# Designing an antibody Fv against a cupin domain-containing protein

The target is a cupin domain-containing protein from Actinomycetota: MKFEFVTGAPISEEQALREAAEMGLHAIAYDHQQTEDSEVHFHEFNVNIWLISGEAAFATPDGEIYEAKSGCRLSAPAGWLHQELISPTHRLVLGTNIPASEWTQPIDKTEPGMLRA

The starting Fv, with its heavy chain (HC) and light chain (LC) each numbered sequentially: VH: QVQLLESGGKLVKPGGSLRLSCAASGFTFSDYNMIWIRQAPGKGLEWISYIKNDGSVKIYADSLMGRFTISRDNAKNSLYLQMNSLRTEDTAVYYCARLKKIEPSYDTFTGPIDHWGQGTLVTVSS VL: DIVMTQSPLSLPVTPGEPASISCRSSQSVRNRYGYNALEWYLQKPGQSPQLLIYLASDRFSGVPDRFSGSGSGTDFTLKISRVEAEDAGVYYCMQGLFPPFTFGGGTKVEIK

Modelled complex:
Amino acid sequence: MKFEFVTGAPISEEQALREAAEMGLHAIAYDHQQTEDSEVHFHEFNVNIWLISGEAAFATPDGEIYEAKSGCRLSAPAGWLHQELISPTHRLVLGTNIPASEWTQPIDKTEPGMLRA
Amino acid sequence: QVQLLESGGKLVKPGGSLRLSCAASGFTFSDYNMIWIRQAPGKGLEWISYIKNDGSVKIYADSLMGRFTISRDNAKNSLYLQMNSLRTEDTAVYYCARLKKIEPSYDTFTGPIDHWGQGTLVTVSS
Amino acid sequence: DIVMTQSPLSLPVTPGEPASISCRSSQSVRNRYGYNALEWYLQKPGQSPQLLIYLASDRFSGVPDRFSGSGSGTDFTLKISRVEAEDAGVYYCMQGLFPPFTFGGGTKVEIK
């Protein structure tokens, strides 16, 4: 899987959940508010994000910033280093290749050895 | 010398489709982010779309409403714009353009446009 | 959308005299790094546009020093200290802060 970020027309939560299911992903919908910039971290799983409403922003250590609004899709492989930037409450669908019941703590990983072998 | 050469512009009926190409030379194409800009006859400039050097990021003007798709083939040094469901208001000269990196002063999705092609005319008319 | 408003729309100028072009944005174009994401382009008759100024005030390579940019936030100015015949054309400002990235309506500089 490769990193991708694509804008598009607004998408409903129901349609985003259907797209995630068609991709064979484990998907959840939820509201999130980022109250401060996060530390740089990665996840042990592949991430697919559909932004349903509101705005969010993600930064990478190379200085790239991805500003997402309704209709944006982001895909990133396990181990992708990023930072969530401060943002108001937004609603998203998160699709992953590993079900949430199998994720290890901490979910936001900062040490290279935390990536699954 | 840096060169960008658009092609494929022609007369198309409303509802039709058209694919524009941009041939790049004189620089390492795969190192550069690229954009499409259009200019309706007698009108100003309108940014249309952006594509990152590796194709991983594609950004479109909201006014396009999903009708256009930007793509690139780095092996062929080519940038493309697929235009579907064409409307008379899409009549314009379409420019291929190269973004200069000015890090960290510009945000991810733009930078100064340091080279423009000559443009290719798309006419959408009955 | 950030609306970019240029004035004047048309600017006849005698060669050797100064010219000044205004660009106003509907909201601040200052980015999170503190830079103004504002550019100036010139489109000469029959040609594609060319870059003059970026970051509101930085001259692009090869642009004569008679061109200068200034301003911050929402109000920006391009000045030409002594207009020459080859400066004729349409000048556009552009904001690069948020998509859709938008141009001003243009200012046509004509040599009298």

Every structure and outcome here is a computed prediction, not a measurement.

1. Q: True or false: the LC R32M mutant would outperform the starting design in binding the target. A: False, it is predicted to underperform. The swap trades a positive charge in CDR-L1 for a flexible hydrophobic side chain. Neither design can be placed reliably on the target, so there are no contacts to explain the difference. The starting design remains the incumbent, the best so far.

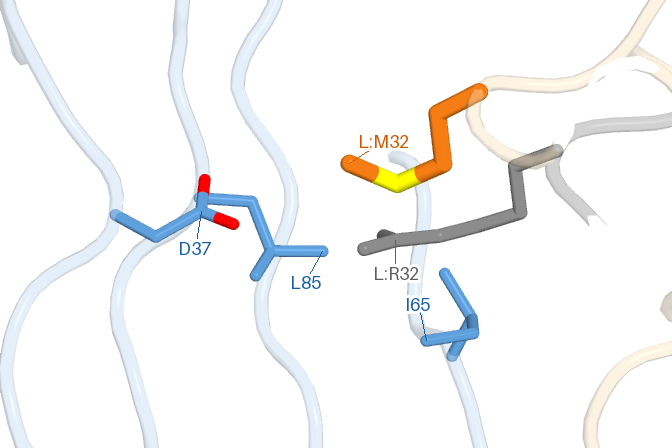
LC R32M near target D37, I65 and L85, with the old side chain gray, the new one orange and target residues blue. The close-ups each come from a single predicted structure, whose polar contacts are dashed; the text follows the consensus of the predictions, so the two can differ.

2. Q: Is HC D107Y favourable or unfavourable for binding? A: Favourable, by prediction. A large aromatic ring replaces a small acid in CDR-H3. The mutant can now be placed on the target, yet the tyrosine makes no consistent contact with it. Any benefit may be indirect, through the loop's shape or the removal of a negative charge. This mutant becomes the incumbent.

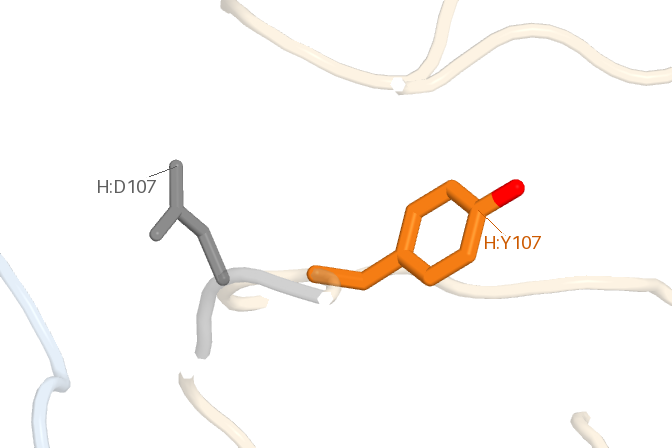
HC D107Y, with no target residue close enough to draw.

3. Q: Do HC P112I and LC R30K together compromise recognition of the target? A: No, predicted recognition improves. Neither position, in CDR-H3 and CDR-L1 respectively, holds a lasting contact before or after. Elsewhere, HC V57 comes to rest against target F3, while HC P104 leaves target E64. Both swaps are carried forward, and their contributions cannot be separated.

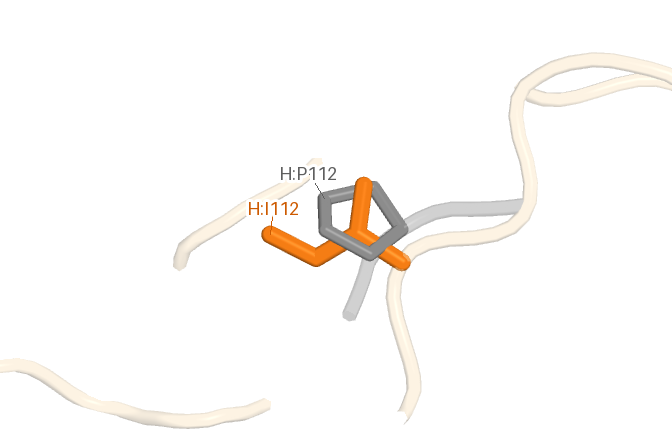
HC P112I, with no target residue in drawing range.

4. Q: After HC G111N, how well does the Fv bind? A: Probably better than before, the prediction says. The CDR-H3 glycine has no regular partner, whereas asparagine just reaches target E64. HC N33 also gains a hydrogen bond to that glutamate, and HC F109 settles against target G63 and E64. An amide can donate hydrogen bonds to a carboxylate, which may help organize this patch. The swap is kept.

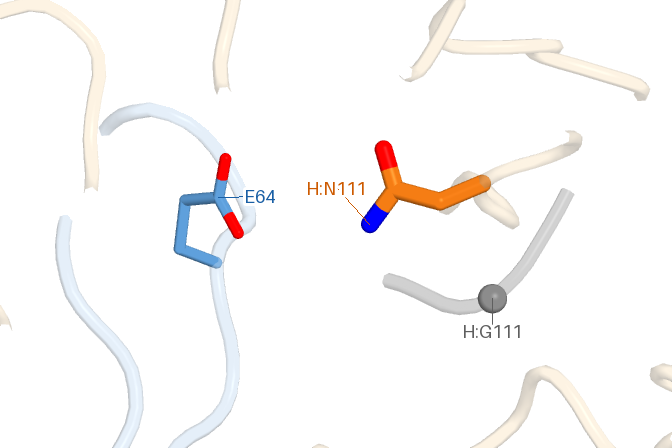
HC G111N beside target E64.

5. Q: Is the mutant with HC F109P and LC P99G worse at binding than the incumbent? A: Yes, it is predicted to be far worse. In the incumbent, HC F109 in CDR-H3 lies against target G63 and E64, while LC P99 in CDR-L3 has no stable contact. The mutant has no dependable binding orientation. Adding one proline and removing another could disturb both loops, but neither swap can be blamed alone. Both are dropped.

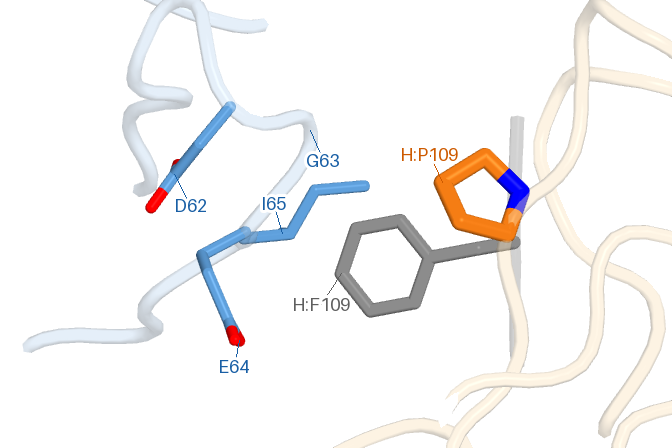
HC F109P with target D62, G63, E64 and I65.

6. Q: True or false: the LC F98L mutant would outperform the incumbent. A: True, it is expected to bind better. Phenylalanine and leucine both lean on target E67 from this CDR-L3 position, and HC F109 loses its contact with target E64. The smaller hydrophobic side chain may fit more easily, though the contacts do not explain the gain. The swap joins the incumbent.

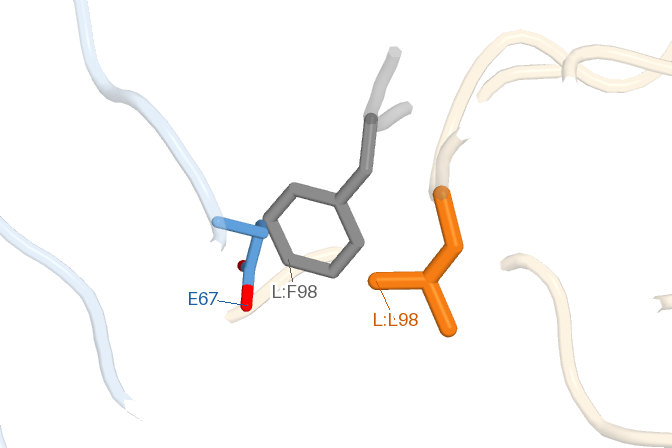
LC F98L beside target E67.

7. Q: Is HC I59V favourable or unfavourable for binding? A: Strongly unfavourable in the prediction. This CDR-H2 residue sits against target T7 whether it is isoleucine or valine, so the contacts leave the large drop unexplained. Valine is one carbon smaller and may fill the space less well. Isoleucine stays.

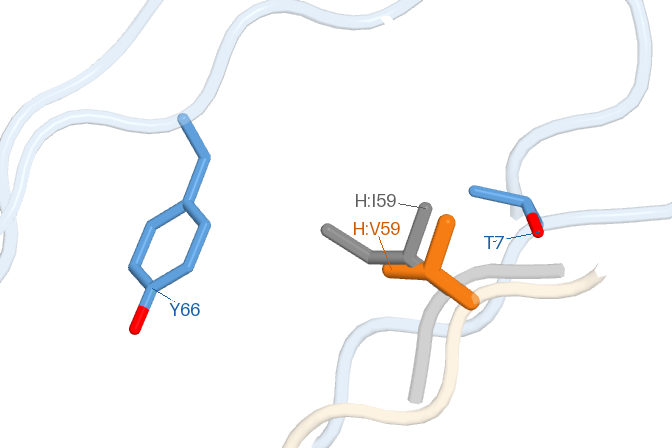
HC I59V with target T7 and Y66.

8. Q: Does HC V57P compromise recognition of the target? A: Yes, modelled recognition is severely compromised. The CDR-H2 valine nestles among three aromatic rings, target F3, F5 and Y66, and with proline the Fv no longer docks convincingly. Proline restricts the backbone and lacks an amide hydrogen, so it plausibly distorts this stretch as well as its hydrophobic fit. The incumbent stands.

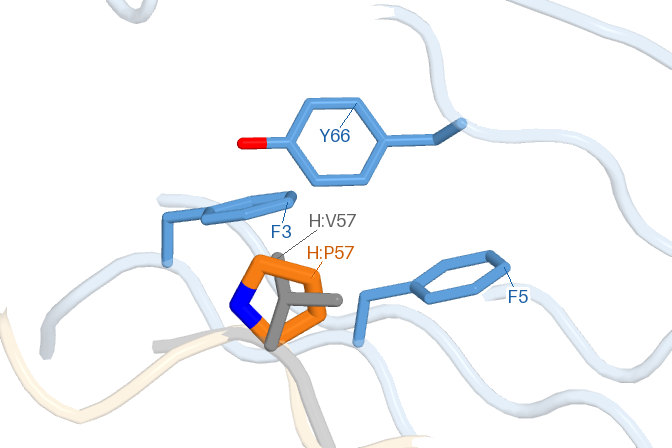
HC V57P with target F3, F5 and Y66.

9. Q: After LC P100D, how well does the Fv bind? A: It is expected to bind better than before. The CDR-L3 proline only grazes target K69, and aspartate makes no persistent contact, so a salt bridge to that lysine is not the evident cause. Contact with target E67 passes from LC L98 to LC P99, suggesting that the loop resettles. The swap is carried forward.

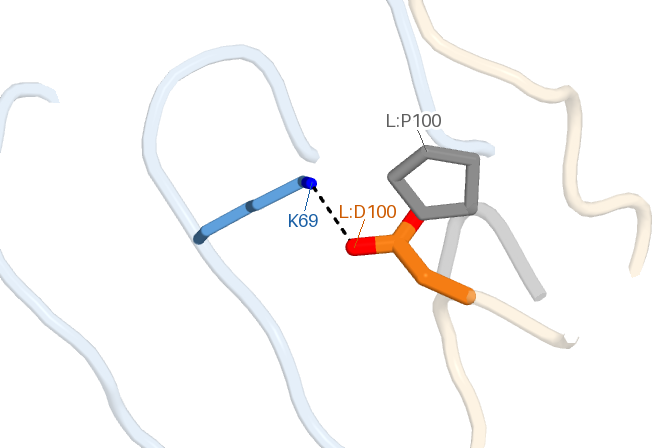
LC P100D near target K69.

10. Q: Is the LC L98K mutant worse at binding than the incumbent? A: Yes, far worse as computed. The CDR-L3 leucine now rests on target Y66; lysine instead lies along target E67 and forms a salt bridge with it. Meanwhile, HC Y50 loses its hydrogen bond and packing with target Y66, and HC N33 its bond to target E64. The charge pair apparently cannot repay those losses, and leucine stays.

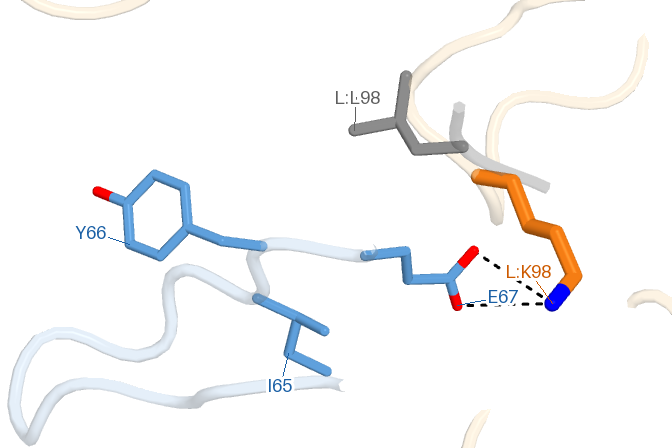
LC L98K with target I65, Y66 and E67.

11. Q: True or false: the HC I59Q mutant would outperform the incumbent. A: False, its predicted binding is weaker. In this incumbent, the CDR-H2 isoleucine touches both target T7 and Y66. Glutamine keeps only the threonine, although HC K52 gains packing against the tyrosine. Taken with the valine result, this suggests that the position needs both isoleucine's size and its nonpolar surface. The swap is dropped.

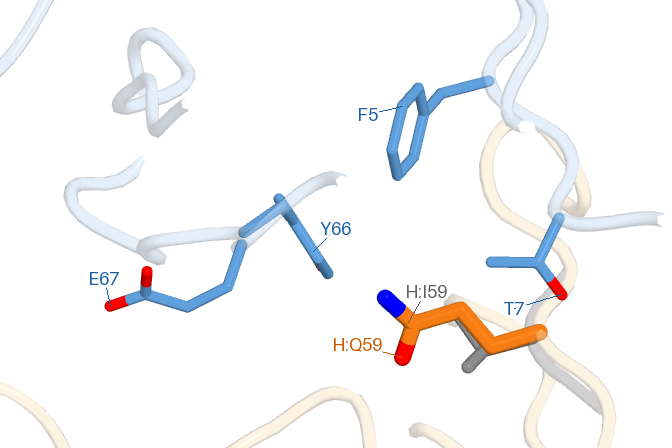
HC I59Q with target F5, T7, Y66 and E67.

12. Q: Is HC Y50F favourable or unfavourable for binding? A: Unfavourable, as modelled. The swap removes only a hydroxyl from this CDR-H2 residue. The ring still presses against target Y66, but the hydrogen bond to that residue disappears, making the lost bond the likely cause. Tyrosine is retained.

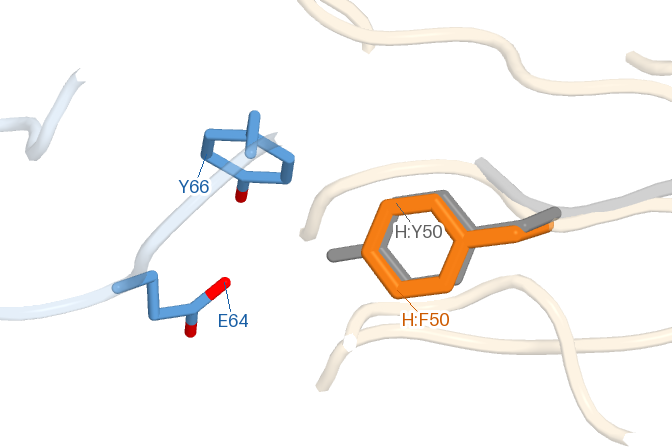
HC Y50F with target E64 and Y66.

13. Q: Does HC K101R compromise recognition of the target? A: Yes, predicted recognition suffers. The CDR-H3 lysine hydrogen-bonds to the backbone of target D62. Arginine bonds to the backbone of target G63 instead and forms a salt bridge with target E64, which loses its hydrogen bond from HC N33. The bulkier charged group may compete for a glutamate that is already well partnered. Lysine stays.

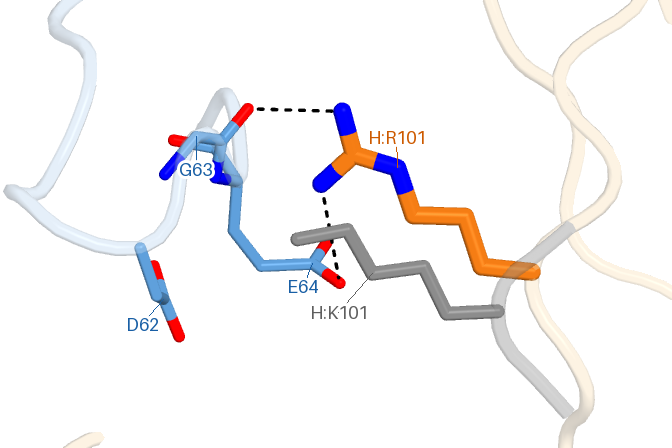
HC K101R with target D62, G63 and E64.

14. Q: After HC S56V and LC Y33Q, how well does the Fv bind? A: Much less well, by prediction. In CDR-H2, valine preserves serine's contact with target F3 and its backbone hydrogen bond with target F5. In CDR-L1, glutamine merely brushes target I65, where tyrosine sits snugly. HC N33 also loses its bond to target E64, and HC Y50 its bond and packing with target Y66. The LC site changes more visibly, but neither swap is tested alone. Both are discarded.

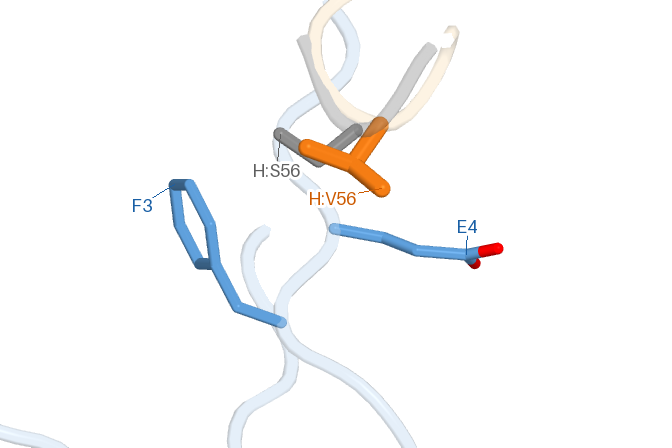
HC S56V with target F3 and E4.

15. Q: Is the HC F109Q mutant worse at binding than the incumbent? A: Yes, it is computed to be worse. By now the CDR-H3 phenylalanine only skims target G63. Glutamine reaches target D62, G63 and E64, all faintly, while LC R32 loses its packing against target I65. The ring may help support neighbouring loops despite making little direct contact. It remains in place.

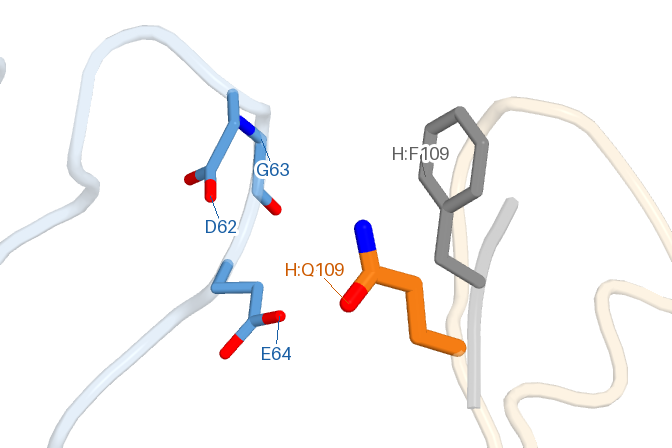
HC F109Q with target D62, G63 and E64.

16. Q: True or false: the HC S56E mutant would outperform the incumbent. A: False, it is expected to underperform. The CDR-H2 serine touches target F3 and pairs backbones with target F5. Glutamate forms a salt bridge with target K2 and pairs with target F3 as the Fv shifts. HC K58 leaves target V6 and T7 to pair with target F3, HC Y60 pairs with target F5, and HC K52 trades its hydrogen bond to target Y66 for contact with target T60. The new charge seems to draw CDR-H2 into a poorer strand alignment. Serine stays.

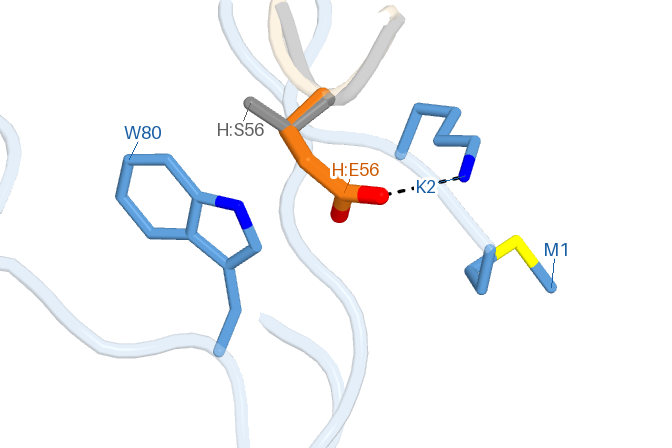
HC S56E with target M1, K2 and W80.

17. Q: Is LC Y33R favourable or unfavourable for binding? A: The prediction is unfavourable. Arginine replaces the CDR-L1 tyrosine's packing against target I65 with glancing contacts to target G63 and I65. LC R32 gains packing with target E67, but HC N33 loses its bond to target E64, and HC Y50 its hold on target Y66. The same losses accompany the mutant containing LC Y33Q, suggesting that this ring steadies the wider interface. The swap is dropped.

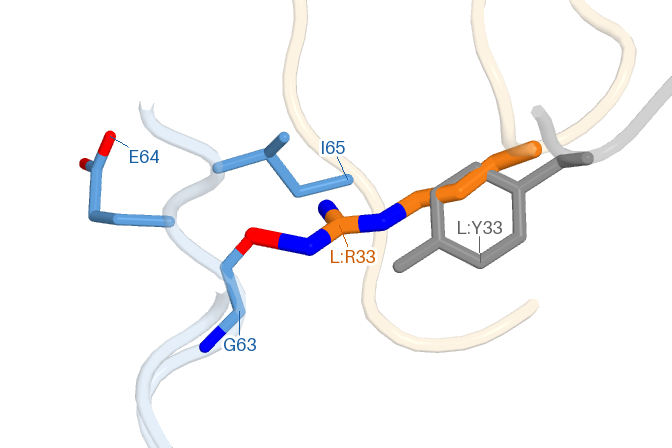
LC Y33R with target G63, E64 and I65.

The best design overall is mutant 9, carrying HC D107Y, G111N and P112I with LC R30K, F98L and P100D. It is predicted to bind far better than the start, and its interface is modelled with confidence.

Its sequence: VH: QVQLLESGGKLVKPGGSLRLSCAASGFTFSDYNMIWIRQAPGKGLEWISYIKNDGSVKIYADSLMGRFTISRDNAKNSLYLQMNSLRTEDTAVYYCARLKKIEPSYYTFTNIIDHWGQGTLVTVSS VL: DIVMTQSPLSLPVTPGEPASISCRSSQSVKNRYGYNALEWYLQKPGQSPQLLIYLASDRFSGVPDRFSGSGSGTDFTLKISRVEAEDAGVYYCMQGLLPDFTFGGGTKVEIK

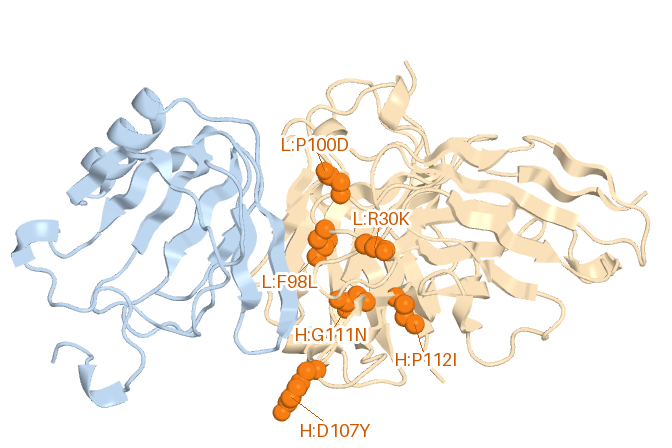
The final complex, with the target pale blue, the binder pale orange and side chains that differ from the start as orange spheres.

So what does this target want? The predictions favour a CDR-H2 that runs alongside its N-terminal strand, with HC S56 and K58 making backbone hydrogen bonds to target F5, and HC K58 and Y60 bonding to target T7. Branched hydrophobic side chains complete the fit: HC V57 against target F3, F5 and Y66, and HC I59 against target T7 and Y66.

Around target Y66, the favoured design also offers the hydroxyl of HC Y50, a hydrogen bond from HC K52 and the nonpolar LC L98. Target I65 takes the aromatic LC Y33, and target E64 takes hydrogen bonds from two neutral amides, HC N33 and N111. Salt bridges join HC K52 to target D62, LC R32 to target E67, and framework residues HC D62 and LC D1 to target K69.

The predictions disfavour proline at HC 57, a smaller or polar residue at HC 59, and losing the rings of LC Y33 or HC F109. They also caution against adding salt bridges at the expense of existing hydrogen bonds, as LC L98K, HC K101R and HC S56E all do. They favour preserving this core and tuning the surrounding CDR3 loops, where even swaps with little direct contact can improve predicted binding.